Biochemist: What are we starting from?

Structural biologist: A nanobody against a thioredoxin family protein from Mycoplasma sp. Ms02, or possibly one domain of it. The structures and changes in binding all come from computational prediction, with nothing measured at the bench.

Biochemist: The target sequence is MIKEANEINVDVELSTGRKVLVFYANWCGNCNMYKPVLEEYSAKSGVDVIRANIDTEKELVKQFEVQSIPATFIFENGRRVKNFLGYKPLSELETLNPVEACDICNLAIECYCKQC

The starting nanobody, numbered sequentially along the chain, is QVQLQESGGGLVQAGGSLRLSCAASGSTSSIYRMGWYRQAPGKEREFVAGIISPAYIDYADSVKGRFTISRDNAKNTVYLQMNSLKPEDTAVYYCAVETYDPGGPVNIFKPNYNYWGQGTQVTVSS

In silico complex, binder last:
């Protein structure tokens, strides 16, 4: 599911698990193409996507030093672990998911998650 | 390809007002930034004003408080309302737009205009 970020909610929304924060604007064509991809990614992975509108969230733009959009920031348990610019197709976003198959590899077939 | 057509230039007395218009045509769906530059004789082209959205407008210090940029996205048109004109504002005024590439990021703060109009003369007499 996709939520809208502001100064009040952003820290809580990013504090647990894997979260994806995306800066966008309604006038940004590439951002508009990105939205349905992000919705599908969130639905398939269960990872929450949070969006910040740069026209209204000027303080978040400053805090994250955003110069270009779309801008994507990946969080794990409140820590920023990766960021990138521009549109990403669903297949590329899915490479960022937690790998459930890695737990299976650790139990008995440990190379399965890494191209066993 | 984007084509730009400026209008509204002319001769005006100091203290007067003019409104410049610039209509974009062609492949306009990728335009995100519109702006105005000017060039006086013997000088380099200089930035006047730029707009992405009402939240992201920029002006040269020399025109702040006197000039107002706005845009009508339905008409793909950018405007420059010029008030309290001075002889130093005499120049050819150029409309410019910046487009984005599909899939790529859109730059918020560093303009890189890639389509330019032919210019319209503004002359301010003392």
């Amino acid at each position: 599911m996709i939520k809208e970020a502001n100064e009040i909610n952003v820290d809580v929304e990013l504090s647990t698990g894997r979260k994806v924060l995306v800066f966008y604007a309604n006038w940004c064509g590439n951002c508009n193409m990105y939205k349905p991809v992000l919705e599908e990614y969130s639905a398939k992975s269960g990872v929450d996507v949070i969006r910040a509108n740069i026209d209204t969230e000027k303080e978040l733009v400053k805090q994250f030093e955003v110069q270009s959009i779309p801008a994507t920031f990946i969080f794990e348990n409140g820590r920023r672990v990766k960021n990138f610019l521009g549109y990403k197709p669903l297949s590329e976003l899915e490479t960022l998911n937690p790998v459930e198959a890695c737990d299976i590899c650790n139990l008995a077939i440990e190379c399965y998650c890494k191209q066993c | 390809q984007v084509q730009l057509q400026e209008s509204g230039g002319g001769l005006v007395q100091a203290g007067g007002s003019l409104r410049l218009s610039c209509a974009a045509s062609g492949s306009t769906s990728s335009i995100y930034r519109m702006g105005w530059y000017r060039q006086a004789p013997g000088k380099e082209r200089e930035f006047v004003a730029g707009i992405i959205s009402p939240a992201y407008i920029d002006y040269a210090d020399s025109v702040k408080g006197r000039f107002t940029i706005s845009r009508d996205n339905a008409k793909n048109t950018v405007y420059l309302q010029m008030n309290s004109l001075k002889p130093e504002d005499t120049a050819v005024y150029y409309c410019a737009v910046e487009t984005y590439d599909p899939g790529g990021p859109v730059n918020i703060f560093k303009p890189n205009y890639n389509y330019w109009g032919q210019g319209t003369q503004v002359t301010v007499s003392s």

How does it sit?

Structural biologist: Y32 in CDR1, I52 and S53 in CDR2, and V106 in CDR3 gather around the target's W27. CDR2 also meets target I54, D55 and K58. CDR3 runs past the target's helical G29 and N30, then forms backbone hydrogen bonds with its loop residues I69 and Q67. Each mutant is compared with the template, the best design so far.

Biochemist: What about the substitutions Y56->F and N107->T?

Structural biologist: Y56 lies against target I54 and K58 and hydrogen-bonds to the I54 backbone, while N107 grazes target Q67 and S68. The predicted effect is negative. T107 gains a hydrogen bond to S68, but phenylalanine, lacking a hydroxyl, keeps only the packing. That lost bond may be the cost.

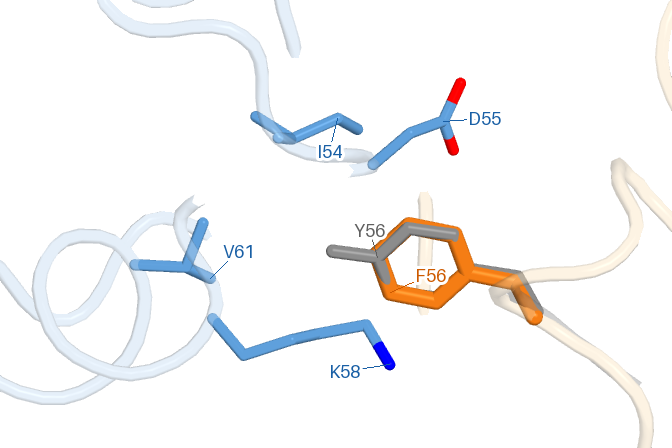
Y56->F beside target I54, D55, K58 and V61, with the old side chain gray, the new one orange and the target's residues blue. Each close-up shows one of several predicted models, with close polar atoms joined by dashes; the text goes by what most predictions agree on, which may be fewer bonds.

Biochemist: And S53->N with G104->R?

Structural biologist: S53 touches target W27 and hydrogen-bonds to target D55; the G104 backbone bonds to target N30. This pair has a negative predicted effect. Those hydrogen bonds persist, but N53 leaves W27, and the nanobody's G103 and P105 lose contacts with target Y87 and G86. CDR3 may be shifting, though I108 gains some packing.

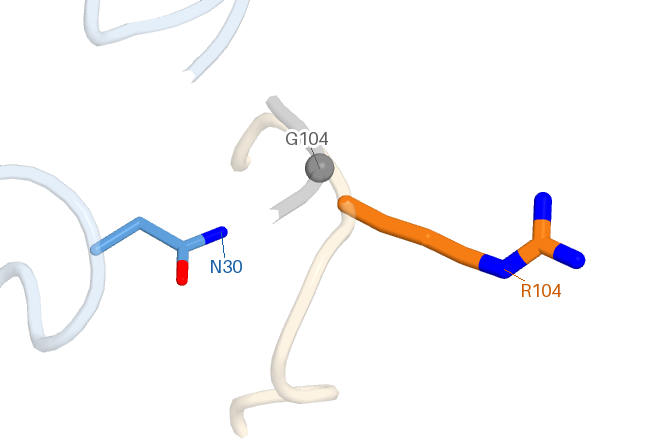
G104->R next to target N30.

Biochemist: Suppose we make Y56->D and G103->S.

Structural biologist: Y56 covers target I54 and K58, and G103 makes backbone hydrogen bonds to target N30 and Y87. The predicted effect is strongly negative, with no reliable placement of the nanobody. A short, charged aspartate is probably a poor substitute for a ring against I54, but the serine could contribute.

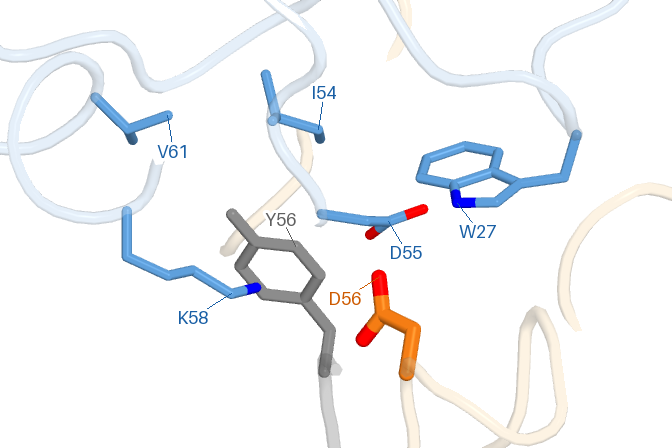
Y56->D with target W27, I54, D55, K58 and V61.

Biochemist: How about Y32->V plus G104->A?

Structural biologist: Y32 rests on target W27, and G104 has its backbone bond to target N30. Here the predicted effect is negative. Both contacts survive, while G103 loses its bond to target Y87. Alanine may restrict a flexible turn, though neither substitution is isolated.

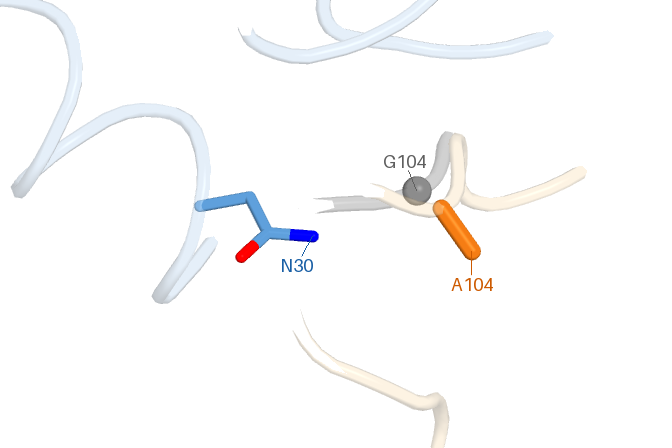
G104->A alongside target N30.

Biochemist: What happens with I52->L and G104->E?

Structural biologist: I52 leans on target W27, while G104 bonds to target N30. The predicted effect is positive, so both enter the template. L52 and E104 keep those contacts, and I108 now reaches target V66. G103 again loses target Y87, so that loss alone cannot explain the earlier setbacks. Leucine may fit the tryptophan better, or glutamate may suit the loop; the contacts don't decide it.

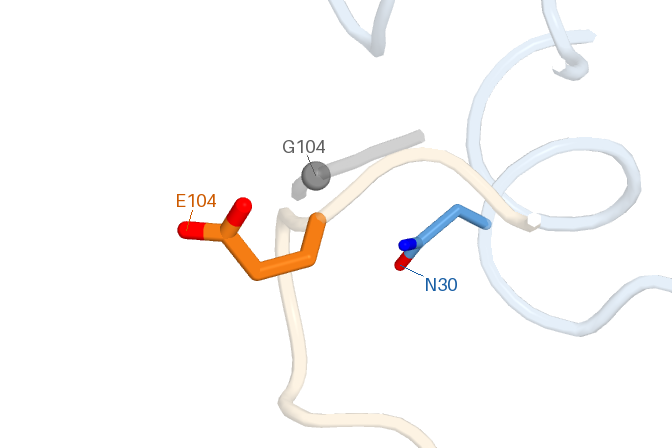
G104->E near target N30.

Biochemist: Take V106->T and F109->L.

Structural biologist: V106 touches target W27 and pairs backbones with target I69; F109 lies over target V61 and Q67. Together they have a large negative predicted effect. T106 retains the backbone bond but leaves W27, L109 loses V61, and neighboring I108 rearranges. Threonine is valine's size but polar, and leucine is smaller than phenylalanine, so the hydrophobic cover probably thins.

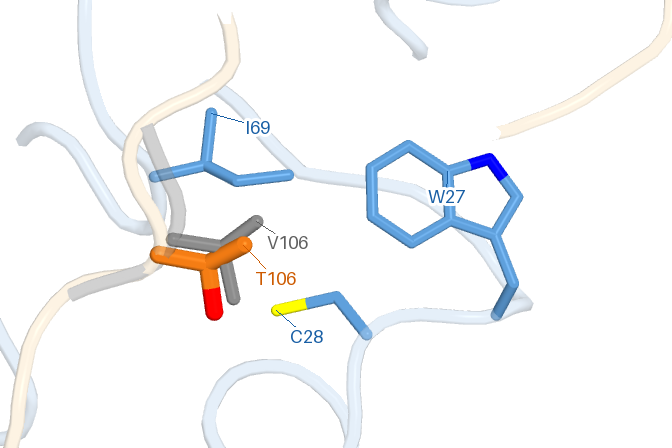
V106->T among target W27, C28 and I69.

Biochemist: And G103->H with K110->R?

Structural biologist: The G103 backbone bonds to target N30, whereas K110 has no lasting contact. The predicted effect comes out positive, and the template takes both. H103 only brushes target N30 and M33, and R110 stays clear. A backbone bond to N30 appears at P102 as those at 103 and 104 disappear, and F109 leaves target V61. The loop seems to resettle, but the reason for the gain is unclear.

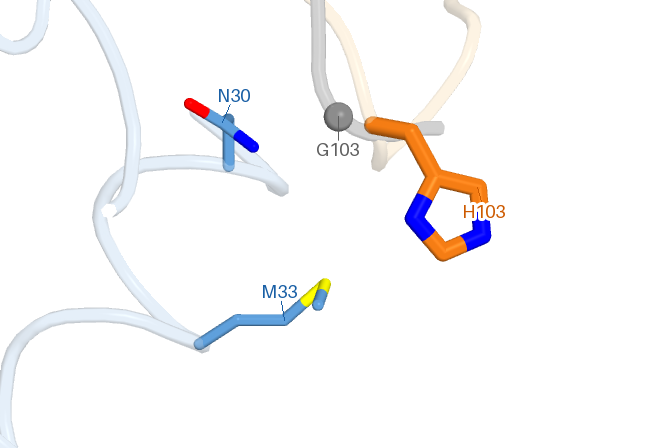
G103->H with target N30 and M33.

Biochemist: What of L52->I and A55->S?

Structural biologist: L52 contacts target W27. The nanobody's A55 sits against target D55, with a backbone bond to target K58. For this mutant the predicted effect is strongly negative. Those contacts remain, and S55 even adds a hydrogen bond to the D55 backbone, but S53 loses W27 and I108 loses target V66. Reverting position 52 may undo an earlier gain, or serine may disturb CDR2.

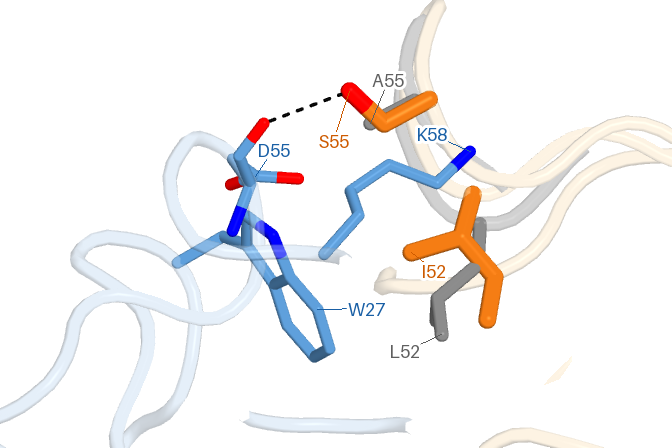
A55->S and L52->I near target W27, D55 and K58.

Biochemist: Then Y32->S with A55->N?

Structural biologist: Y32 now only skims target W27 and G29, while A55 meets target D55 and K58. The result is a large negative predicted effect. S32 makes no steady contact. N55 bonds to the D55 backbone and leans on K58 instead of D55. Both mutants with a polar residue at 55 fare badly despite an added bond, which suggests alanine fits better, though each carries another substitution.

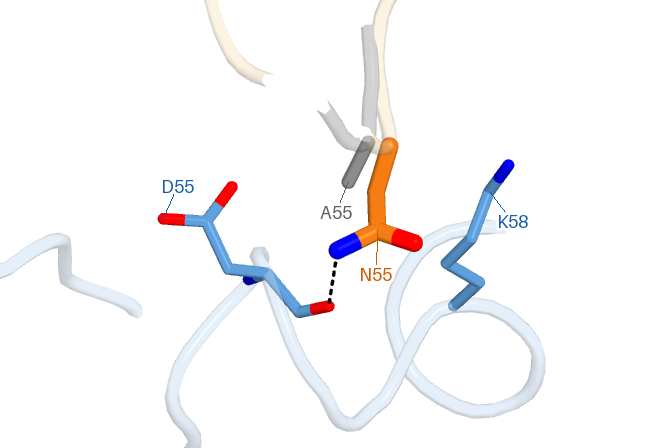
A55->N beside target D55 and K58.

Biochemist: What do E104->S and P105->L do?

Structural biologist: E104 is in light contact with target N30, as P105 is with target N30, S68, I69, P70 and G86. Their predicted effect is negative. S104 regains a backbone bond to N30, and L105 settles against target S68 and L85. These added contacts don't explain the decline; perhaps proline's rigidity or glutamate's charge matters more.

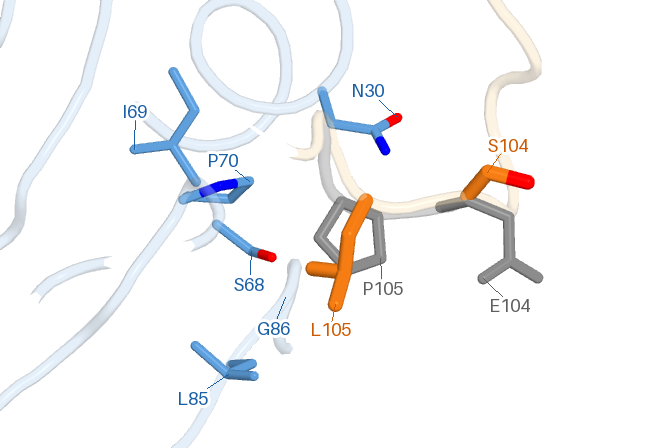
P105->L and E104->S with target N30, S68, I69, P70, L85 and G86.

Biochemist: Consider Y32->V with Y100->V.

Structural biologist: Y32 skims target W27 and G29, and Y100 rests on G29. This gives a positive predicted effect, and both valines are carried forward. V32 contacts W27 while S53 leaves it, and V100 has no steady partner. P102 now meets G29 and pairs backbones with target N30, and H103 lies against target M33. Removing bulky rings may let CDR3 settle closer. Y32->V also appears in an earlier losing mutant, so its company evidently matters.

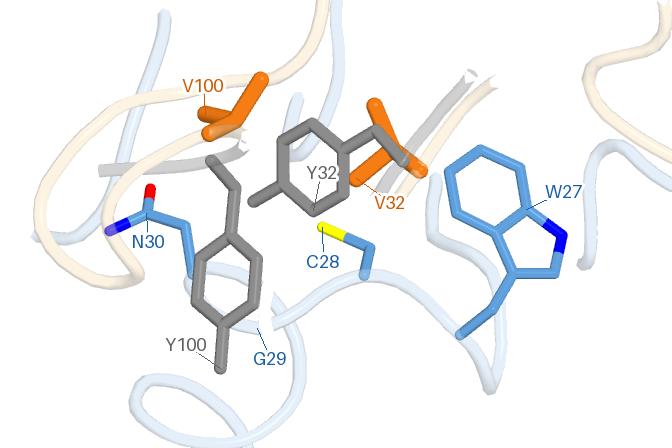
Y32->V and Y100->V by target W27, C28, G29 and N30.

Biochemist: How does Y56->F fare with I108->Q?

Structural biologist: Y56 still holds target I54 and K58. I108 nestles among target I54, V66 and Q67, pairing backbones with Q67. The predicted effect is markedly negative. F56 loses its hydrogen bond and its contact with K58. Q108 adds bonds to the target backbone at V66 and S68 but stops packing against V66. Those bonds probably fail to repay burying a polar amide, and the missing hydroxyl may add to the loss.

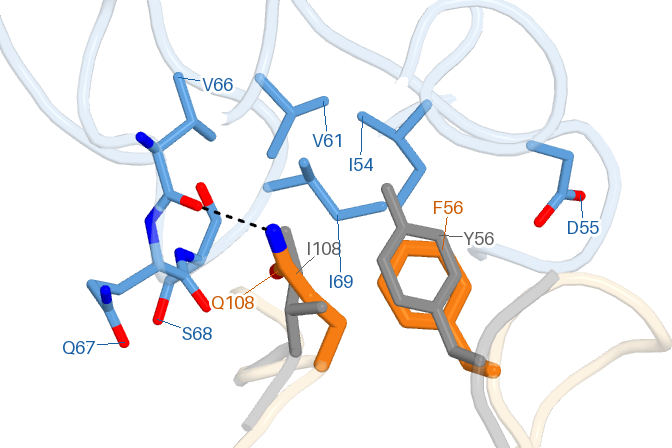
I108->Q and Y56->F amid target I54, D55, V61, V66, Q67, S68 and I69.

Biochemist: And S53->Y with I108->D?

Structural biologist: S53 hydrogen-bonds to target D55, and I108 fills the patch at target I54, V66 and Q67. A strongly negative predicted effect follows, and the docking becomes uncertain. Burying a carboxylate there would be costly, and tyrosine could crowd serine's spot.

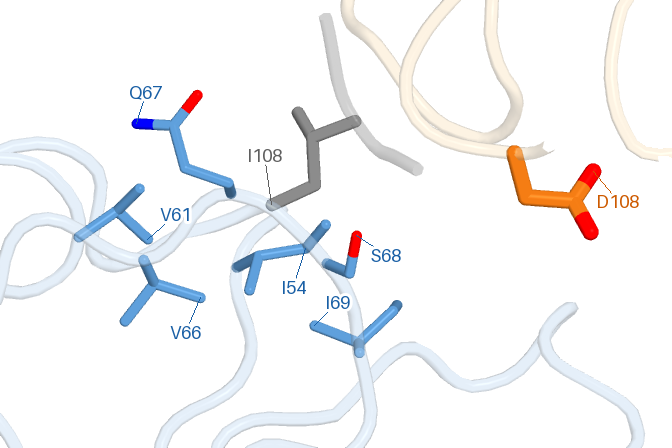
I108->D, laid onto the template's pose, with target I54, V61, V66, Q67, S68 and I69.

Biochemist: What about N107->K and I108->K?

Structural biologist: N107 now hydrogen-bonds to target S68, next to I108 on its largely nonpolar patch. The predicted effect is heavily negative, with no trustworthy arrangement of the complex. Amide, acid and base at 108 all accompany large losses, suggesting a need for a hydrophobic side chain, although K107 may share the blame.

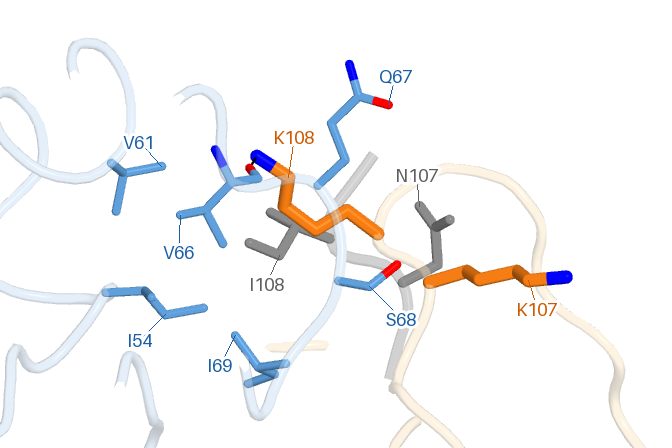
I108->K and N107->K with target I54, V61, V66, Q67, S68 and I69.

Biochemist: And L52->W with Y56->L?

Structural biologist: L52 sits against target W27, and Y56 against target I54 and K58. The pair's predicted effect is strongly negative. W52 keeps W27, but L56 turns toward W27 too, abandoning I54 and K58. N107 loses target S68, and I108 loses target V66. Tryptophan may be too bulky, and leucine cannot supply tyrosine's hydrogen bond.

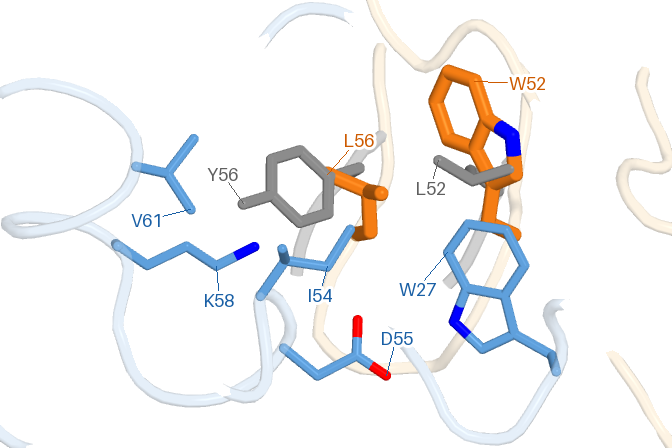
Y56->L and L52->W around target W27, I54, D55, K58 and V61.

Biochemist: Which design comes out best overall?

Structural biologist: The template carrying Y32->V, I52->L, Y100->V, G103->H, G104->E and K110->R. It is predicted to bind far better than the start, with a confidently modelled interface.

Its sequence is QVQLQESGGGLVQAGGSLRLSCAASGSTSSIVRMGWYRQAPGKEREFVAGILSPAYIDYADSVKGRFTISRDNAKNTVYLQMNSLKPEDTAVYYCAVETVDPHEPVNIFRPNYNYWGQGTQVTVSS

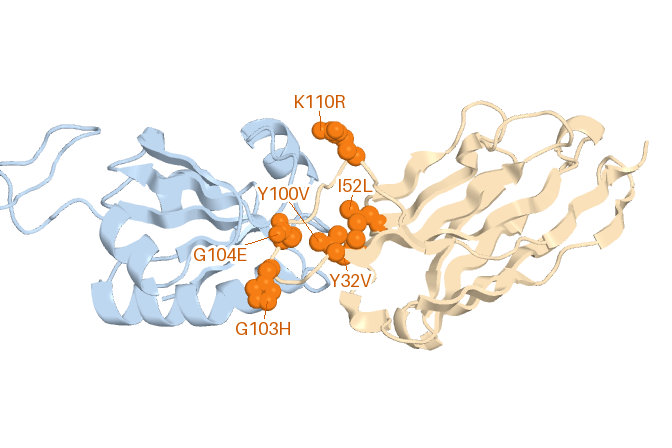
The final complex, with the target pale blue, the nanobody pale orange and the side chains that differ from the start as orange spheres.

Biochemist: So what does this target want from a binder?

Structural biologist: The predictions favor medium-sized nonpolar side chains around target W27, here V32, L52 and V106, and a hydrophobic I108 against target I54 and V66. They favor keeping the backbone pairing from 106 and 108 to target I69 and Q67, with F109 alongside. In CDR2, they prefer small S53 and A55 by target D55, and Y56 with both its ring and its hydroxyl at target I54. In the favored CDR3, P102 meets target G29 and N30, H103 meets target M33, P105 meets target L85, and N107 bonds to target S68.

They argue against polar or charged residues at 106 and 108, polar ones at 55, extra bulk at 52 or 53, and replacing Y56. Because the substitutions come in pairs, each single-position preference is an inference, but extra hydrogen bonds repeatedly fail to rescue mutants that give up nonpolar packing.